Client: My target is a DUF7000 domain-containing protein from Exiguobacterium: MKPLTELIQAYTSTVKQGDMPLAYRGILEFLGHLRSRFMKSGYEVSGLYPGYMDMSYVSVNTSSLKERGLKIAVVYLHGTGCFEVWLSARNRTLSEQYATTFQTVQGFHNDENLDAILERALTSSPDFDEPEQLAELIEREVERFIQDVETILEGGR

My starting binder is a nanobody, numbered sequentially along its chain: QVQLQESGGGLVQAGGSLRLSCAASGNTSSIDYMGWYRQAPGKEREFVAGIKGGITDYADSVKGRFTISRDNAKNTVYLQMNSLKPEDTAVYYCAAIEYPSMYEYWGQGTQVTVSS

Co-folded model of the target and the binder:
């Protein structure tokens, strides 16, 4: 394991090049653009959560999910370069209550991600230079995810 | 376990200014994002402004008029509202998000009324 001083020096060197701050801003600007598209489509949207270079996200919601104490997060994972959609609860009690409901559903994952009830990959190779196409892809997949979640909740035992 | 208390609301004439404050108390070590939402009578609650690590975010309807800031030492977030319009009339709620769980904490709200 490298000494902390060496790690921080490498970090500083990378930041001084200028590309990393520009890339980070670009990711956040895209999430803001995506939020605006969801708002125009009738979803309740949150502010942008910029994160700590691990994940950045915006939340979207419907009346049905909101009444259940649930929300959807569209997440950019900086370490993998992927977008995912997560189902999350407002608090721990609700998260634990819903975890059982979704445990047995095929096609949904909860691989040690303690911060989400469910997650689904949206794209692993996003093209930020085609932002309208990227946003359309994400919107379509998020809408499908929401419909799948609501179907499970309506049919749940 | 985390408590949010808003203050600074009131009645103001159009074109005027107000400054809202929201103090967080309790077990605040995991609270990293704070923001403001508002709810006008008969409308859904809407996002106004948020702040995390010096990065700010605003709804389009308030950009250039409202400024969010945070005093990390006091766990307090502020909303400076300038050039107020009657359509800014609402109950303003402070919110905080626990990271990375995304759990939410909300204040009870403070009324802002902008008269024409």
């Amino acid at each position: 394991m490298k000494p902390l001083t060496e790690l921080i020096q490498a970090y500083t060197s990378t930041v001084k090049q200028g590309d990393m701050p520009l890339a980070y801003r670009g990711i956040l600007e895209f999430l803001g653009h995506l939020r605006s598209r969801f708002m125009k489509s009738g979803y309740e949207v949150s502010g942008l959560y910029p994160g700590y270079m691990d994940m950045s996200y915006v939340s979207v919601n419907t009346s049905s999910l909101k009444e259940r104490g649930l929300k959807i997060a569209v997440v950019y994972l900086h370490g993998t370069g992927c977008f995912e959609v997560w189902l999350s609860a407002r608090n721990r009690t609700l998260s634990e209550q819903y975890a059982t409901t979704f445990q047995t559903v095929q096609g949904f994952h909860n691989d040690e991600n303690l911060d989400a009830i469910l997650e689904r990959a949206l794209t692993s190779s996003p093209d930020f230079d085609e932002p309208e196409q990227l946003a359309e892809l994400i919107e379509r997949e998020v809408e499908r995810f929401i419909q799948d979640v609501e179907t499970i909740l309506e049919g749940g035992r | 376990q985390v408590q949010l208390q808003e203050s600074g609301g009131g009645l103001v004439q159009a074109g005027g200014s107000l400054r809202l404050s929201c103090a967080a108390s309790g077990n605040t070590s995991s609270i990293d994002y704070m923001g403001w939402y508002r709810q006008a009578p008969g409308k859904e609650r809407e996002f106004v402004a948020g702040i995390k690590g010096g990065i700010t975010d605003y709804a389009d309807s308030v950009k250039g008029r409202f400024t969010i800031s945070r005093d990390n030492a006091k766990n307090t977030v502020y909303l400076q509202m300038n050039s107020l319009k009657p359509e800014d009339t609402a109950v303003y709620y402070c919110a905080a998000i626990e990271y990375p769980s995304m759990y939410e904490y909300w204040g009870q709200g403070t009324q802002v009324t902008v008269s024409s």

Where do they meet?

Consultant: All structures and outcomes here are computed, with no experimental check. Binder CDR1 and CDR2 meet the target loop around Y49 and Y52. CDR3 reaches the target's aromatic Y57 and W86 and its basic K71, R90 and R92.

Client: In CDR3, binder Y103 rests against target R90, N91 and R92. Might the Y103N design be expected to bind more poorly?

Consultant: Yes, far poorer binding is expected. No reliable pose emerges, so new contacts are unknown. Asparagine may be too small and polar to replace the ring.

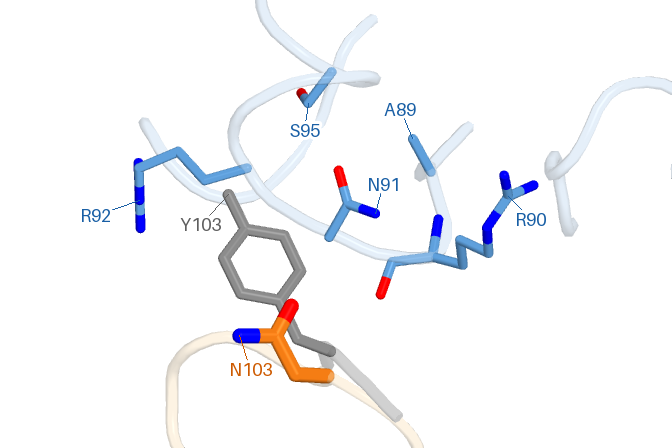
Y103N near target R90, N91 and R92, with the old side chain gray, the new one orange and target residues blue. In every panel, a dashed line is a polar contact in that particular model; the description keeps to bonds found in a majority of the models.

Client: Binder D32, in CDR1, hydrogen-bonds to target Y49 and Y52. Weaker or stronger with D32R?

Consultant: Much weaker, by prediction, with no dependable placement. A long, positive side chain probably cannot reproduce aspartate's short-range bonds. The start remains the working design.

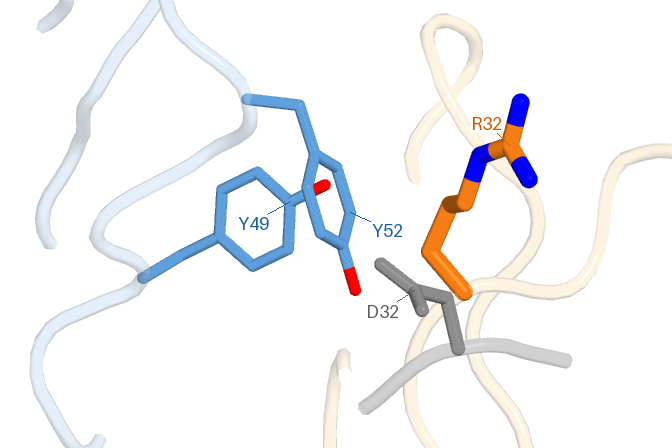
D32R beside target Y49 and Y52.

Client: Binder Y33, in CDR1, touches target Y49. In CDR3, E104 pairs with target K71 and bonds backbone to backbone with R90. Which binds more tightly, Y33F with E104D or the working design?

Consultant: The new design is predicted to, so both swaps carry forward. F33 still touches Y49, while D104 keeps glutamate's contacts and adds a salt bridge to R90. The shorter acid may fit better between the two bases, though neither swap is isolated.

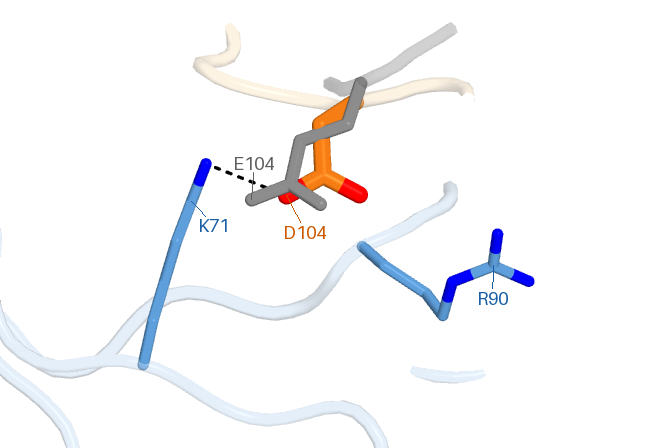
E104D with target K71 and R90.

Client: Binder K52, in CDR2, lies along target Y49 through Y52 and hydrogen-bonds to Y52. Might K52M be expected to weaken binding?

Consultant: No, better binding is expected, and M52 joins the working design. It covers the same loop without the hydrogen bond, while binder Y99 loses contact with both target tyrosines. This ring-rich surface probably prefers an uncharged, greasy chain.

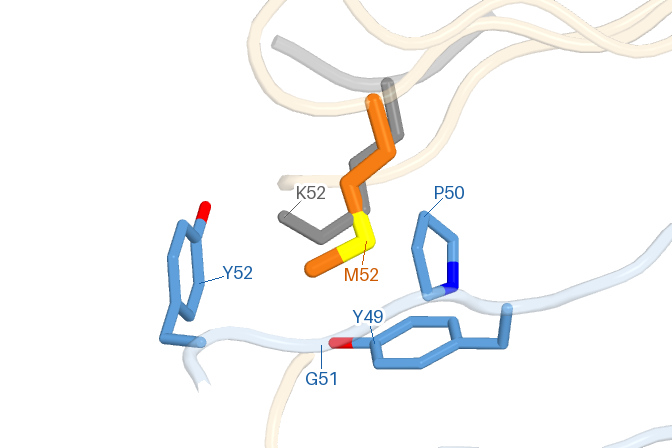
K52M against target Y49, P50, G51 and Y52.

Client: Binder F33 touches target Y49, and CDR2's D57 bonds to target R35 and the L48 backbone. Weaker or stronger with F33V and D57N?

Consultant: Weaker, as modelled. V33 still reaches Y49, and N57 keeps the backbone bond and touches target G47, but the R35 salt bridge disappears. The lost charge or the lost ring could be responsible.

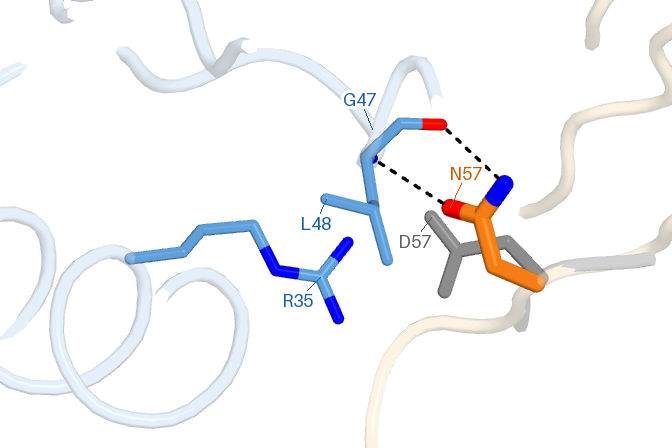
D57N with target R35, G47 and L48.

Client: Return to binder Y103, against target R90 through R92. Which binds more tightly, Y103I or the working design?

Consultant: The working design, by prediction. I103 touches the same residues, and binder E98 gains a salt bridge to R92, so the contacts don't explain the drop. Perhaps a flat ring fits there better than a branched chain.

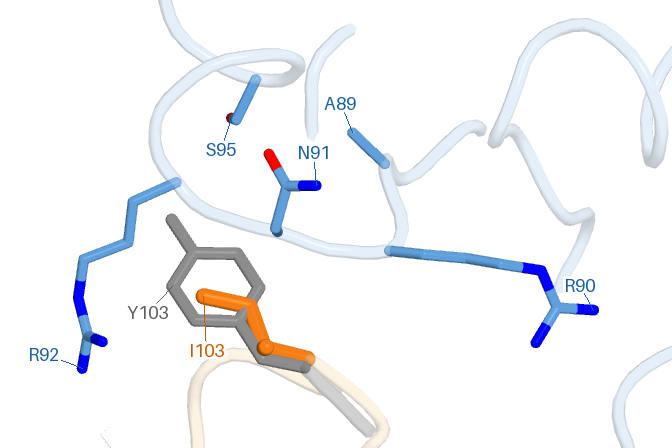
Y103I near target R90, N91 and R92.

Client: Binder D32 bonds to target Y52, CDR3's S101 grazes target D115, and Y103 lies along target R90 through R92. Might D32L, S101I and Y103N together be expected to bind more poorly?

Consultant: Yes, far poorer binding is expected, with no trustworthy pose. Y103N was very damaging alone and may suffice, leaving the other swaps' effects unclear.

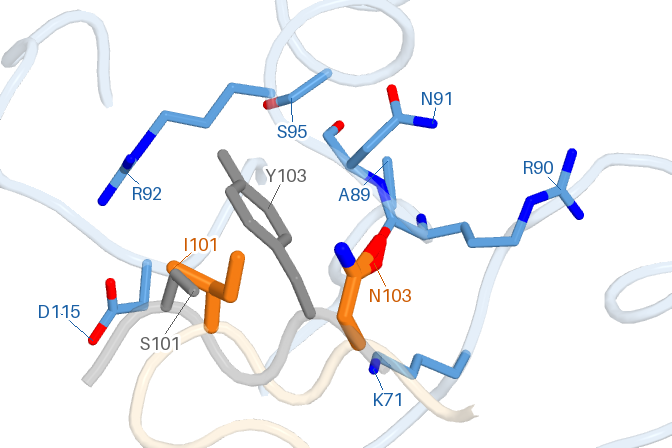
Y103N and S101I near target R90, N91, R92 and D115.

Client: Binder D57 pairs with target R35, which neighboring Y58 brushes. CDR3's Y99 bonds to target D54 and touches M55. Weaker or stronger with D57S, Y58F and Y99R?

Consultant: Much weaker in the prediction, and the pose is too uncertain to read. Disturbing polar anchors in two loops could explain it, but the swaps can't be separated.

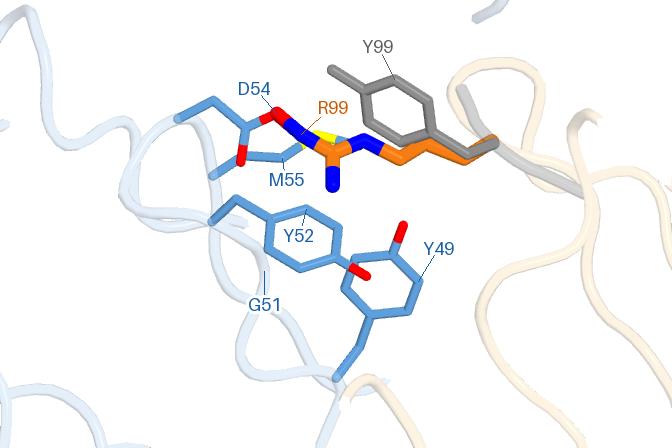
Y99R near target Y52, D54 and M55.

Client: Binder M102, in CDR3, nestles among target M55, Y57, A73 and W86, its backbone bonded to K71. Which binds more tightly, M102R or the working design?

Consultant: The working design is predicted to. R102 gains hydrogen bonds to target S88 and the D115 backbone, but loses M55 and A73 and brings positive charge near K71. Those bonds probably cannot repay putting a charge in a largely hydrophobic site.

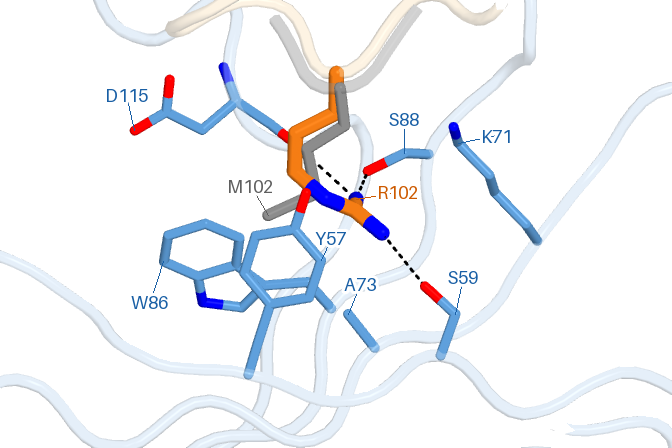
M102R among target Y57, K71, W86, S88 and D115.

Client: Binder F33 touches target Y49, S101 grazes target D115, and Y103 meets target R90 through R92. Might F33Y, S101T and Y103F be expected to bind more poorly?

Consultant: No, better binding is expected, and all three enter the working design. Y33 keeps Y49, T101 skims target R92, L114 and D115, and F103 adds D115 to tyrosine's contacts. Binder Y99 and M102 lose target M55. A less polar ring at 103 may help, but no swap can take sole credit.

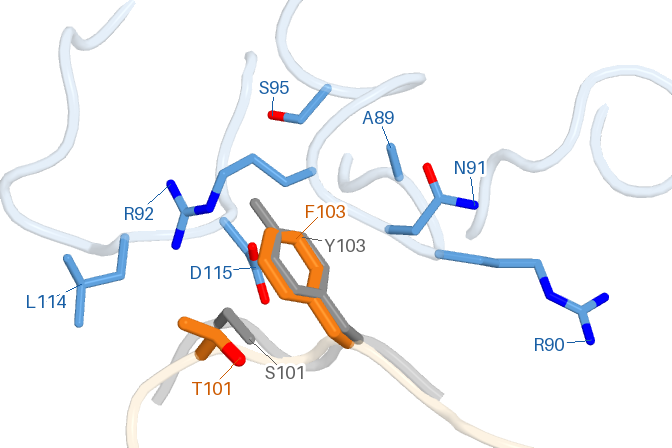
Y103F and S101T near target R90, R92, L114 and D115.

Client: Binder Y99 now touches target Y52 and bonds to D54, while M102 sits against target Y57 and W86. Weaker or stronger with Y99G and M102F?

Consultant: Weaker, as computed. F102 adds target M55, A73 and S88, but G99 only grazes target Y49, and binder D32 lets go of Y52. Losing the tyrosine may outweigh the extra packing, though F102 could also contribute.

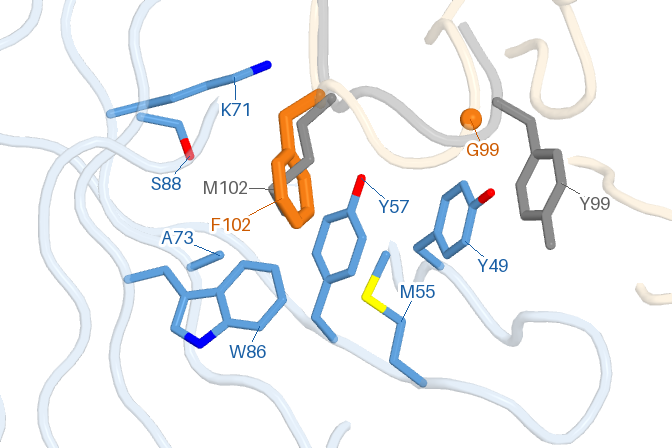
M102F and Y99G with target Y49, M55, Y57 and W86.

Client: Binder D32 bonds to target Y52, and F103 contacts target R90 through R92 and D115. Which binds more tightly, D32H with F103R or the working design?

Consultant: The predictions favor the working design. H32 preserves the Y52 bond. R103 forms a salt bridge with D115 but sits near positive R92, and binder D104 loses its backbone bond to R90. Repulsion and lost packing are plausible causes, without clearing H32.

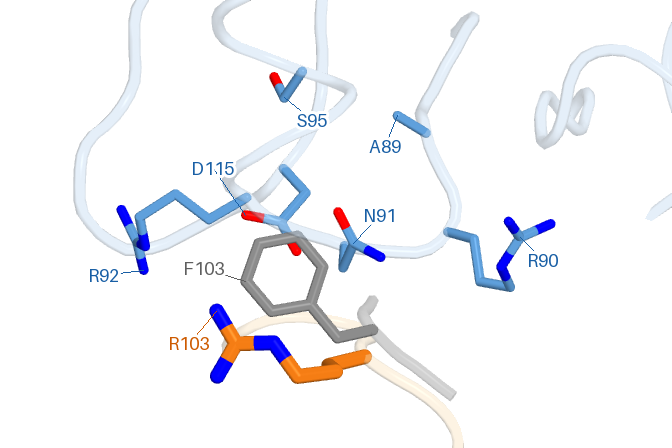
F103R near target R90, R92 and D115.

Client: Binder Y33 leans on target Y49, and Y99 engages target Y52 and D54. Might Y33F with Y99M be expected to bind more poorly?

Consultant: Yes, poorer binding is expected. F33 keeps Y49, and M99 touches target Y49, M55 and Y57. However, the D54 hydrogen bond goes, as does binder D32's bond to Y52. Greasy contact may not replace those bonds, though both swaps could matter.

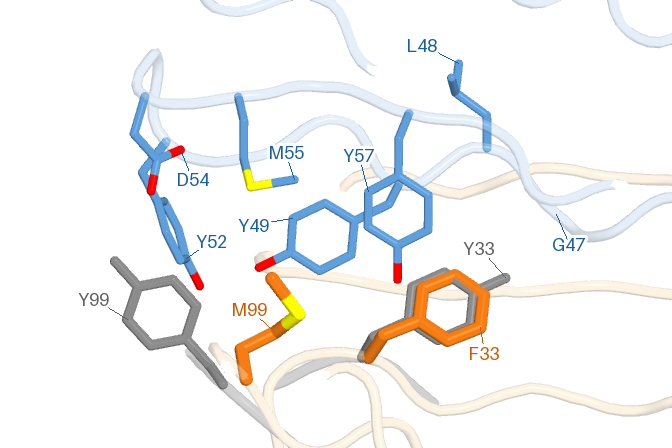
Y99M and Y33F with target Y49, Y52, D54, M55 and Y57.

Client: Binder Y99 bonds to target D54, P100 brushes target M55 and L114, and D104 bridges target K71 and R90. Weaker or stronger with Y99N, P100F and D104Y?

Consultant: Weaker, by prediction. F100 touches D54 and its backbone bonds to target Y49, but N99 and Y104 make only glancing contact. Losing both salt bridges and the D54 bond probably outweighs the gains.

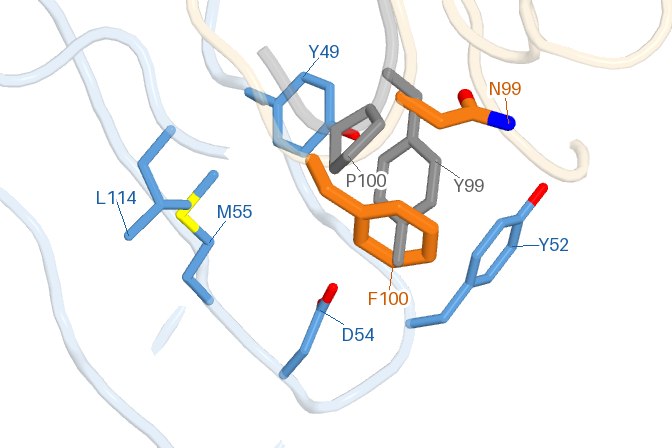
P100F and Y99N near target Y49, D54, M55 and L114.

Client: Binder Y58 only brushes target R35. Which binds more tightly, Y58V or the working design?

Consultant: Neither; their predicted binding looks equivalent, so the working design stays. V58 makes no steady target contact, suggesting this position contributes little.

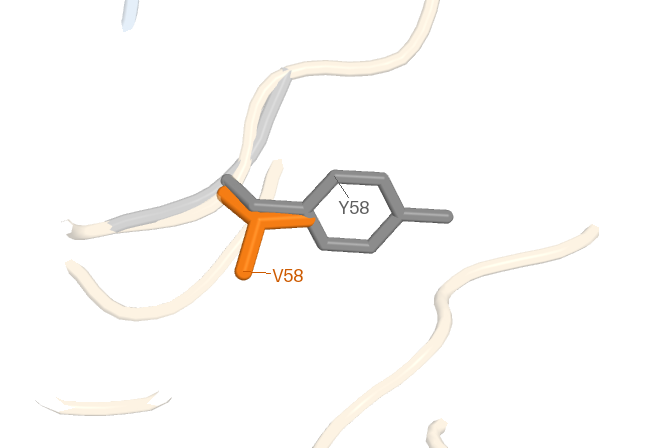
Y58V, with no target residue close enough to be drawn.

Client: Which design comes out best overall?

Consultant: The one carrying K52M, S101T, Y103F and E104D, with Y33 restored. It is predicted to bind far better than the start: QVQLQESGGGLVQAGGSLRLSCAASGNTSSIDYMGWYRQAPGKEREFVAGIMGGITDYADSVKGRFTISRDNAKNTVYLQMNSLKPEDTAVYYCAAIEYPTMFDYWGQGTQVTVSS

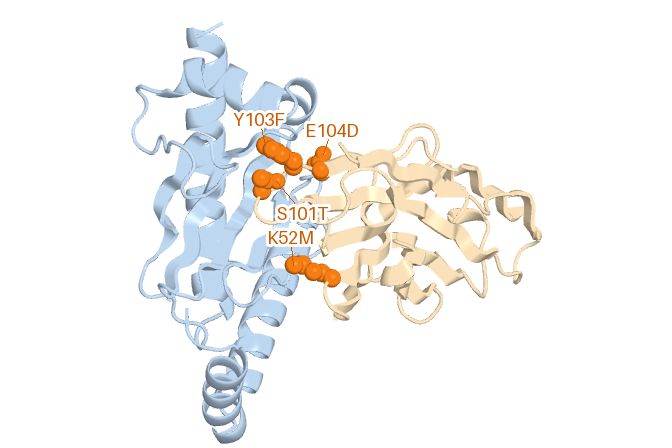
The final complex, with the target pale blue, the binder pale orange and side chains that differ from the start as orange spheres.

Client: What does this target want from a binder?

Consultant: The predictions favor hydrophobic packing flanked by polar anchors. Against the target's Y49 to Y52 loop, they favor binder M52, an aromatic ring at 33 and D32. In CDR3, they favor M102 against target Y57 and W86, and an aromatic ring at 103 along target R90 through R92.

The favored anchors are binder D57 for target R35, Y99 for target D54, and D104 for target K71 and R90. Those three preferences, like the ring at 33, rest on combined swaps and are less certain.

The predictions argue against arginine at binder positions 32 and 102, giving up the ring at 103, and trading polar anchors for extra contact elsewhere.